Nanobody mutants against a gammaproteobacterial dehydrogenase

The target is a dehydrogenase from Gammaproteobacteria.

Target sequence: MNIRTAYIINTLKQLNDRLLEHDPFNREHLAEEESDFIEKMGDLFTIPAEGNPEFLFEIQELLSRFVRCYPNLVPLMKRELLWFAGGECLHFLGDEELSVYELLEEEIYQLESSSQEYSISELLEKIRKPKQPLH

Starting nanobody, numbered sequentially along the chain: EVQLLESGGGEVQPGGSLRLSCAASGFTISDFYMSWYRQAPGKQREWVSTITRSGRTYYAESVKGRFTISRDNAKNTLYLQMSSLRAEDTAVYYCAALNYDRRPYNYYQYWGQGTLVTVKP

Predicted complex (target, then binder):
Amino acid sequence: MNIRTAYIINTLKQLNDRLLEHDPFNREHLAEEESDFIEKMGDLFTIPAEGNPEFLFEIQELLSRFVRCYPNLVPLMKRELLWFAGGECLHFLGDEELSVYELLEEEIYQLESSSQEYSISELLEKIRKPKQPLH
Amino acid sequence: EVQLLESGGGEVQPGGSLRLSCAASGFTISDFYMSWYRQAPGKQREWVSTITRSGRTYYAESVKGRFTISRDNAKNTLYLQMSSLRAEDTAVYYCAALNYDRRPYNYYQYWGQGTLVTVKP
């Protein structure tokens, strides 16, 4: 499983854990709509992604539904999921966010070209930090 | 106690068909993601197919169009219908049951003992 796919899956699992603490997903008995959403999310992190050619499309559909149906919970989701999902999800990203993710892709390309290991979360932290002040 | 018992393996000629069965006990298979894996001699175990709790099916590219996963909830049994078999399909086939708890989050998996499929060259 490649680094991107592993990051997507781990980040979806993190979102799932956070949702379980928030209404309407923290209820003892979920309504049909919420139950279906959580089931589809579980499918994405339970089924091997390399054997699912629809993996990115299913993520696109799920994240689009999340943004539309649960706007008050969107801050629980890491925004780079929209970038890695691609497709229609890119419409939810602003120009400044797209610039961050384009820099991320350049860094990944350079590191992979020199066969270096990397962490997506660490790269994003570096890109998002304010420039250090002058002495 | 969770048990998974595979059957239906054997020898077959190239292009032939086999149907594998996995009888489950100690749990209801429709509450689990049910999967088939296989391991050829000297190779890592590889995923073959999964049927989700809601009944959606997924296949590895190498078997897509040739293999069909299904279940019979009344018999608590998982199936793998294999057709157009090739020499590279020779492996021990394993039934697996997968699930997770939400609170606390815990991912877990149960395995059968396997059934051998040999496709003669």
């Amino acid at each position: 499983m490649n680094i991107r796919t592993a990051y997507i899956i781990n980040t979806l699992k993190q979102l799932n854990d956070r949702l379980l603490e928030h209404d309407p997903f923290n209820r003892e008995h979920l309504a049909e709509e919420e139950s279906d959403f959580i089931e589809k999310m579980g499918d994405l992190f339970t089924i091997p992604a390399e054997g699912n050619p629809e993996f990115l499309f299913e993520i696109q559909e799920l994240l689009s539904r999340f943004v539309r149906c649960y706007p008050n919970l969107v801050p629980l989701m890491k925004r780079e999921l929209l970038w890695f999902a691609g497709g229609e999800c890119l419409h939810f990203l602003g120009d400044e966010e797209l610039s961050v993710y384009e820099l991320l892709e350049e860094e990944i390309y350079q590191l992979e070209s020199s066969s270096q290991e990397y962490s997506i979360s660490e790269l994003l932290e570096k890109i998002r930090k304010p420039k250090q002040p002058l002495h | 106690e969770v048990q998974l018992l595979e059957s239906g393996g054997g020898e077959v000629q190239p292009g032939g068909s086999l149907r594998l069965s996995c009888a489950a006990s100690g749990f209801t298979i429709s509450d689990f993601y049910m999967s088939w894996y296989r391991q050829a001699p000297g190779k890592q175990r590889e995923w073959v197919s999964t049927i989700t709790r809601s009944g959606r099916t997924y296949y590895a590219e190498s078997v897509k169009g040739r293999f069909t996963i299904s279940r019979d909830n009344a018999k608590n049994t998982l199936y793998l219908q294999m057709s157009s078999l090739r020499a590279e399909d020779t492996a021990v086939y394993y039934c697996a049951a997968l699930n997770y708890d939400r609170r606390p989050y815990n991912y877990y998996q149960y395995w059968g003992q396997g059934t051998l499929v040999t496709v003669k060259p």

All structures are computed models, and all binding outcomes are predictions drawn from them rather than measurements.

1. F32L+D101N replaces an aromatic ring in the binder's CDR1 with leucine and removes a negative charge from CDR3. The starting design cannot be placed reliably on the target, so neither original residue has assignable contacts. The pair is predicted to impair binding, and the starting design is retained. The mutant's placement is also uncertain, leaving no structural explanation.

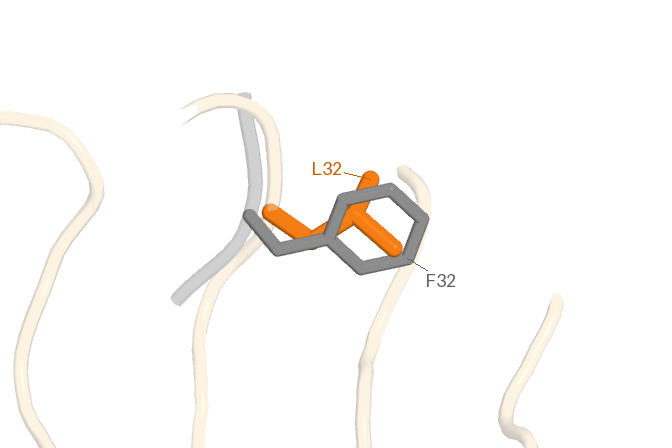
The F32L site, with no target residue near enough to draw; close-ups show the old side chain in gray, the new one in orange and target residues in blue. Here and below, any dashes link polar atoms that lie close in one sampled model; the text goes by what most predictions agree on, which may be fewer bonds.

2. R102G removes a long, positively charged CDR3 side chain whose partners in the starting design are unknown. The mutant is disfavored by the calculation and is set aside. It still has no well-defined binding mode, so the loss of charge cannot be distinguished from other effects, such as a more flexible loop.

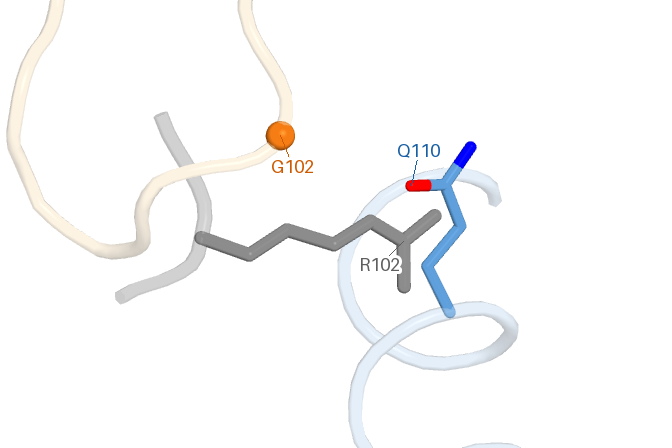
R102G near target Q110, with the old binder superimposed on the new pose.

3. Y58F removes the hydroxyl from a CDR2 tyrosine, again with no assignable contacts beforehand. This mutation is predicted to improve binding greatly, and the mutant becomes the best design so far. The complex is now well defined, with binder F58 lying against target I47, E54 and E58. A plain ring probably suits the isoleucine and the nonpolar stems of the glutamates, where a hydroxyl might be crowded or buried without a good partner.

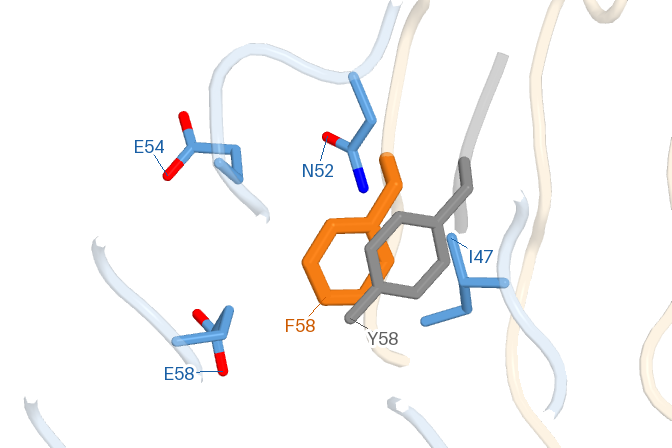
Y58F with target I47, N52, E54 and E58.

4. Y33H+D101N is made on the Y58F design. Binder Y33, in CDR1, hydrogen-bonds to both the backbone and side chain of target D43 and rests against D43 and T46, while binder D101 has no persistent contact. The mutant is expected to be a much weaker binder. H33 hydrogen-bonds to target D43 and T46 but loses the backbone bond and the packing, and N101 remains unengaged. Binder T52 and R103 also stop packing against target I47 and L20, respectively. The shorter reach of histidine is a plausible cause, although D101N may contribute.

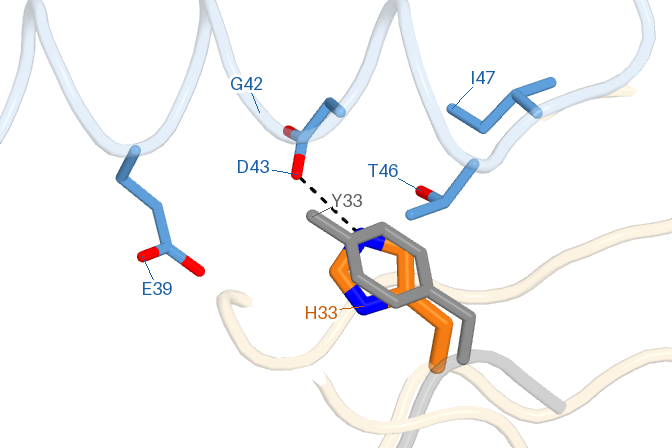
Y33H with target E39, G42, D43, T46 and I47.

5. Y33H+Y105L replaces two binder tyrosines: Y33, which engages target D43 and T46, and Y105 in CDR3, which lies against target F45. The calculation strongly disfavors the combination. No reliable complex emerges, so new contacts cannot be described. Disturbing two aromatic contacts on the same target helix may leave too little to hold the binder in position.

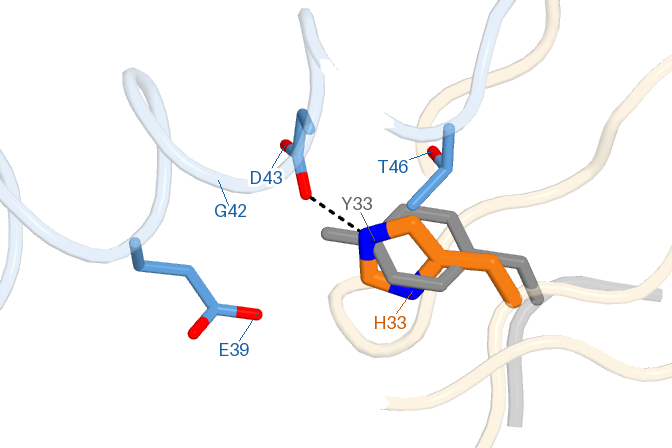
Y33H with target E39, G42, D43 and T46.

6. T52K puts a long cationic side chain in place of a compact CDR2 threonine that touches target D43 and I47. It is predicted to impair binding severely. K52 forms a salt bridge with target D43, but the binder shifts, and its R102 now hydrogen-bonds to the backbone of target F25, R27 and E28. Binder R56 loses its own salt bridge to D43, Y33 loses its bond to the D43 backbone, and framework W47 leaves target N52. The lysine appears to compete for an aspartate that is already well paired, costing more than the new bridge returns.

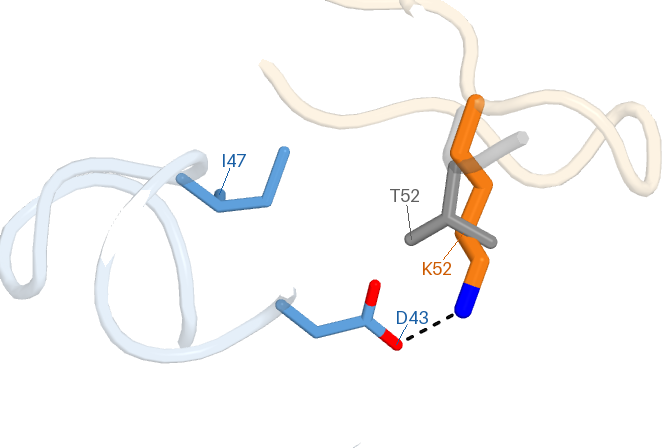
T52K with target D43 and I47.

7. Y33T exchanges the binder ring that bonds to target D43 and covers T46 for a short, branched alcohol. A much weaker binder is expected. T33 hydrogen-bonds to and touches target T46 but does not reach D43. Binder R53, Y100 and Y107 gain contacts with target D43, T46 and F45, respectively, while framework W47 loses target I47 and framework E61 loses target G51 and P53. This single mutation suggests that the tyrosine helps seat the binder so that its loops and framework can engage together.

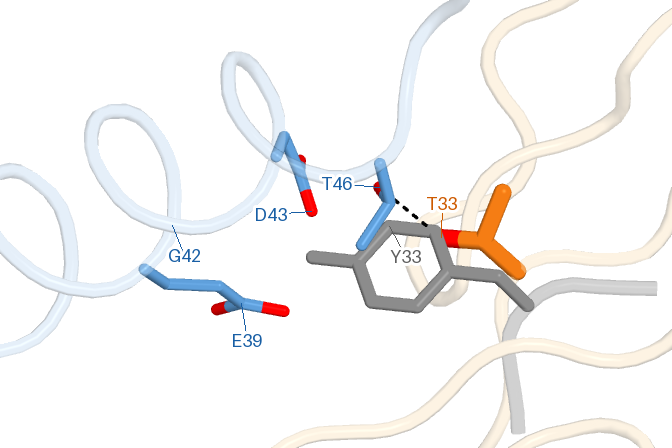
Y33T with target E39, G42, D43 and T46.

8. Y33H+P104T alters the binder's contact with target D43 and T46, along with a CDR3 proline that has no lasting target contact. The pair is strongly disfavored, and Y58F remains the best design so far. The mutant cannot be positioned with confidence. Removing the proline could loosen CDR3, but every mutant carrying H33 has fared poorly, so the part played by P104T is unresolved.

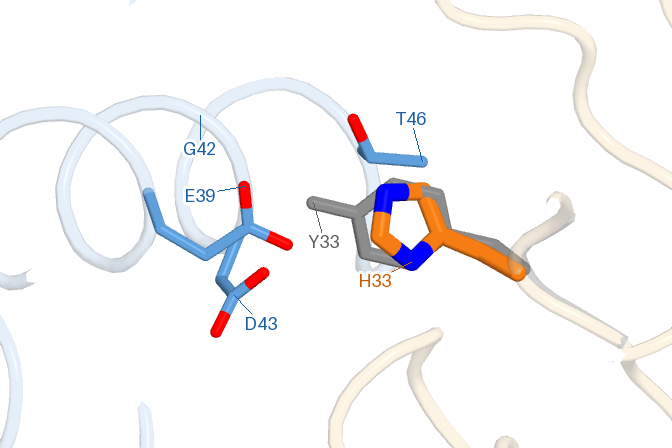
Y33H superimposed on the earlier design's pose, with target E39, G42, D43 and T46.

9. Y33Q+L98Y removes the binder's ring beside target D43 and T46 and adds one in CDR3, where L98 only grazes T46. The mutations are predicted to impair binding greatly, and the model settles on no dependable arrangement. Glutamine can form hydrogen bonds but lacks the broad face of tyrosine, and a ring at position 98 may crowd the site. Neither effect is isolated here.

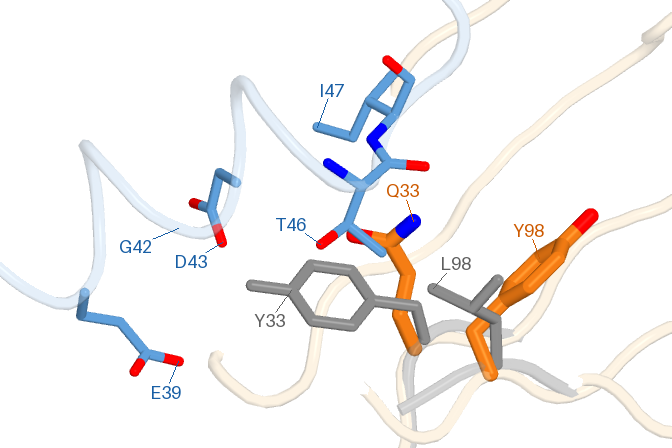
Y33Q+L98Y superimposed on the earlier design's pose, with target E39, G42, D43, T46 and I47.

10. Y33K+R103A replaces the tyrosine that bonds to target D43 and truncates a CDR3 arginine that touches target L20 and hydrogen-bonds to the backbone of target F25. This mutant is expected to bind far more weakly than the Y58F design. Its orientation on the target is unresolved. Any attraction between the lysine and the nearby acidic residues seems insufficient to offset the loss of both original side chains.

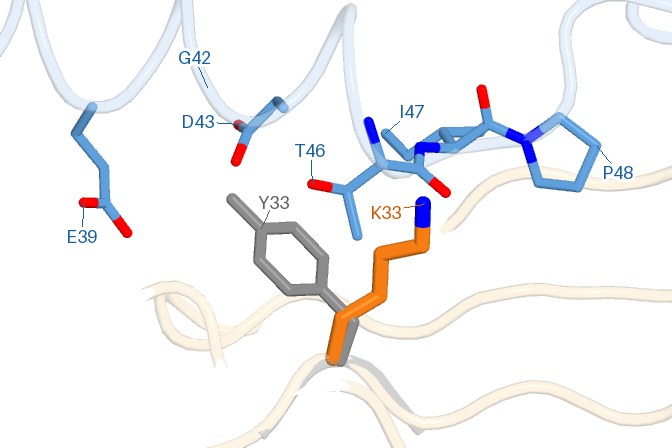
Y33K superimposed on the earlier design's pose, with target E39, G42, D43, T46, I47 and P48.

11. R103V changes only the binder arginine that reaches target L20 and the F25 backbone. The calculation disfavors it, and arginine is kept. V103 makes no persistent contact, and binder Y100 no longer rests on target G42. Although valine is hydrophobic, it is probably too short to reach L20, and its side chain cannot donate a hydrogen bond.

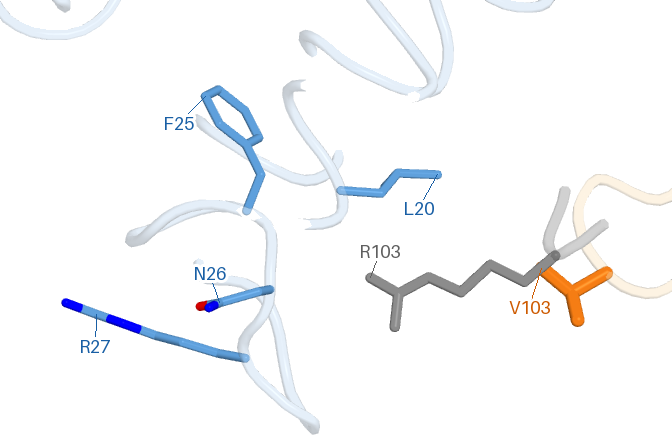
R103V with target L20, F25, N26 and R27.

12. T50P introduces proline at a CDR2 position that lightly brushes target I47 and P48. A large loss of binding is predicted, and the mutant has no trustworthy placement. The slight original contacts do not explain so large an effect. Proline lacks a backbone amide hydrogen and restricts the chain, so it may distort the strand leading into CDR2.

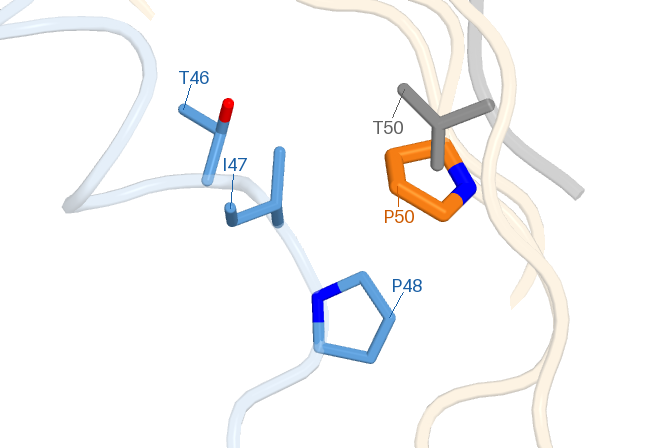
T50P with target T46, I47 and P48.

13. Y33S keeps a hydroxyl but removes the binder ring that lies against target D43 and T46. The mutant is expected to be a weaker binder than the Y58F design, though the penalty is smaller than for Y33T. S33 touches and hydrogen-bonds to target T46 alone. Binder R53 moves its salt bridge from target E39 to D43 and bonds to the E39 backbone, while binder W47 and T52 both lose target I47. As with threonine, a hydroxyl close to the backbone seems unable to replace the reach of tyrosine.

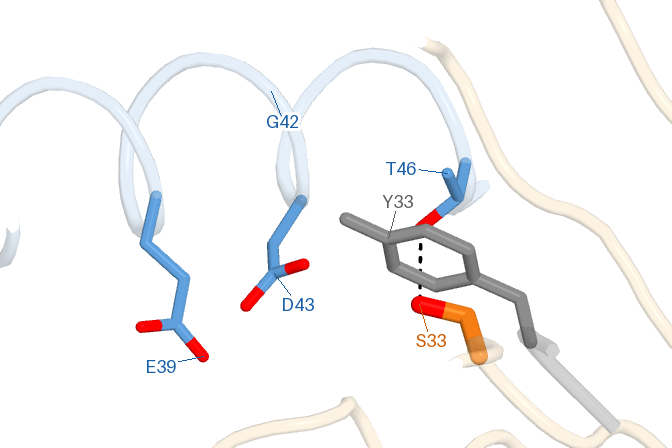
Y33S with target E39, G42, D43 and T46.

14. Y33R+R102H replaces the tyrosine at target D43 and T46, together with a CDR3 arginine that lies against target L20 and I38 and bonds to the I38 backbone. The result is strongly disfavored by the calculation. No new contacts can be assigned reliably. As in the lysine mutant, a positive charge near D43 does not appear to compensate, though the second mutation again prevents a clean attribution.

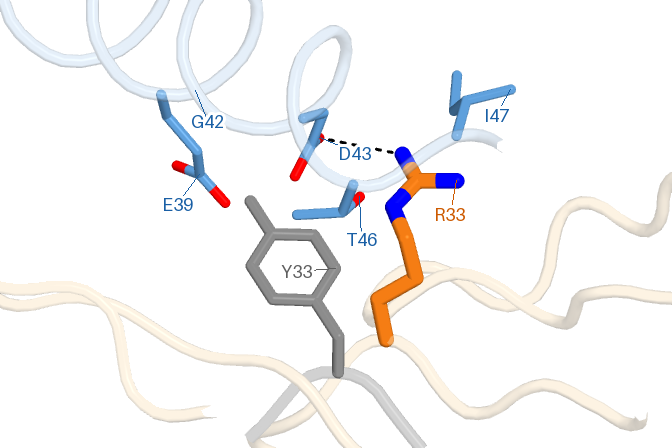
Y33R with target E39, G42, D43, T46 and I47.

15. F32Y+N99E adds a hydroxyl in CDR1 and a negative charge in CDR3 of the Y58F design, at positions with no stable target contact. The pair is predicted to improve binding and joins Y58F in the best design so far. Neither new residue engages the target steadily. Instead, binder Y100 gains contact with target T46, and binder R102 leaves target I38 to lie against K13 and form a salt bridge with D17. Binder T52 loses target I47. The benefit may come indirectly from a repositioned CDR3, and it cannot be assigned to either mutation alone.

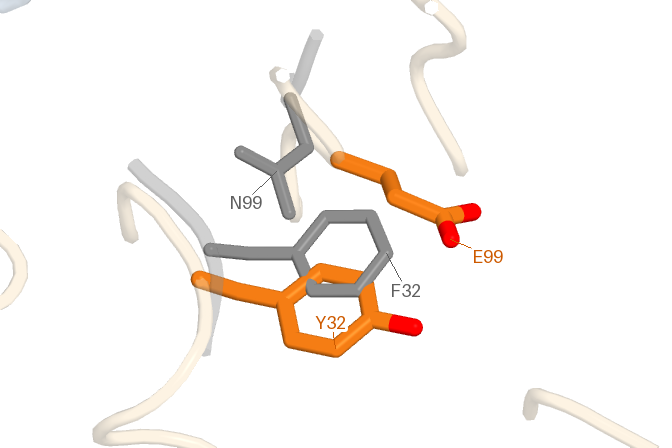
F32Y+N99E, with no target residue near enough to draw.

16. T50F+R102K is made on the F32Y+Y58F+N99E design, in which binder T50 touches target I47 and binder R102 engages target K13 and D17. The mutant is expected to be a far weaker binder and is not kept. The calculation gives no convincing complex. Phenylalanine may be too bulky for the space beside I47, and lysine keeps the charge of arginine but not its reach or hydrogen-bonding geometry. Either change could be responsible.

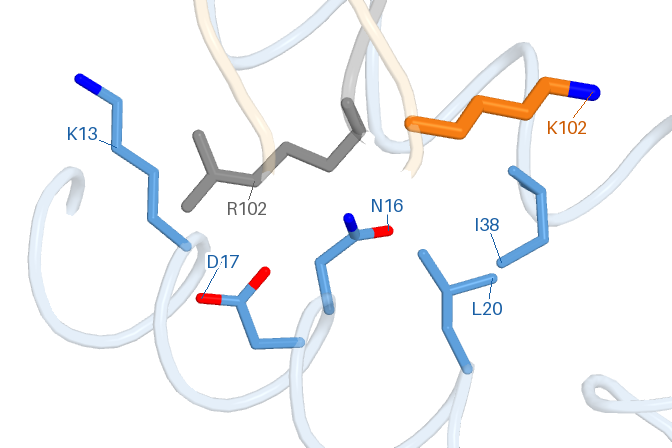
R102K with target K13, N16, D17, L20 and I38.

The best design overall is F32Y+Y58F+N99E, which has a confidently modelled interface and is predicted to bind far better than the starting nanobody.

Final sequence: EVQLLESGGGEVQPGGSLRLSCAASGFTISDYYMSWYRQAPGKQREWVSTITRSGRTFYAESVKGRFTISRDNAKNTLYLQMSSLRAEDTAVYYCAALEYDRRPYNYYQYWGQGTLVTVKP

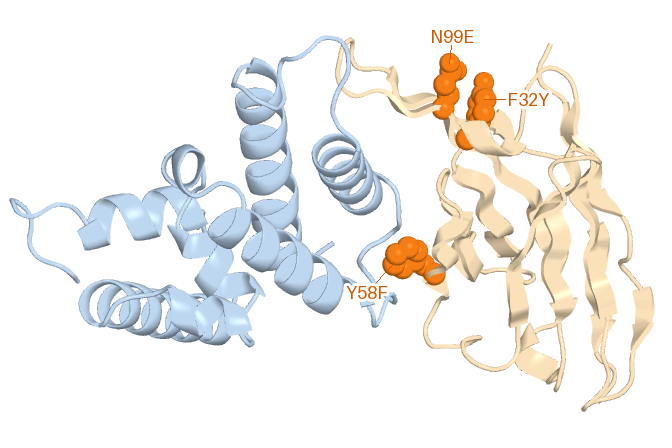
The whole final complex, with the target in pale blue, the binder in pale orange and side chains that differ from the start as orange spheres.

The predictions favor a binder that presents aromatic side chains to the target helix carrying D43 and T46 and to the loop that follows. Binder position 33 is best served by tyrosine, which combines ring packing with hydrogen bonds to the side chain and backbone of D43. Position 58 favors phenylalanine over tyrosine against target I47, E54 and E58. In CDR3, L98 covers target T46, and Y100 covers target G42, F45 and T46. The framework also takes part, although these positions are untested: W47 lies against target I47, P48 and N52, E61 forms a backbone hydrogen bond with target G51, and K64 pairs with target E54.

Around this center, the models place binder arginines against acidic target residues: R53 with E39, R56 with D43 and E58, R102 with D17, and R103 with E21 while also touching L20. Compact threonines are retained at binder positions 50 and 52, and Y32 with E99 is favored as a pair despite making no steady contact. The calculations argue against replacing Y33, shortening the CDR3 arginines, placing proline or possibly a bulky ring at position 50, and adding a lysine at position 52, where target D43 already has partners.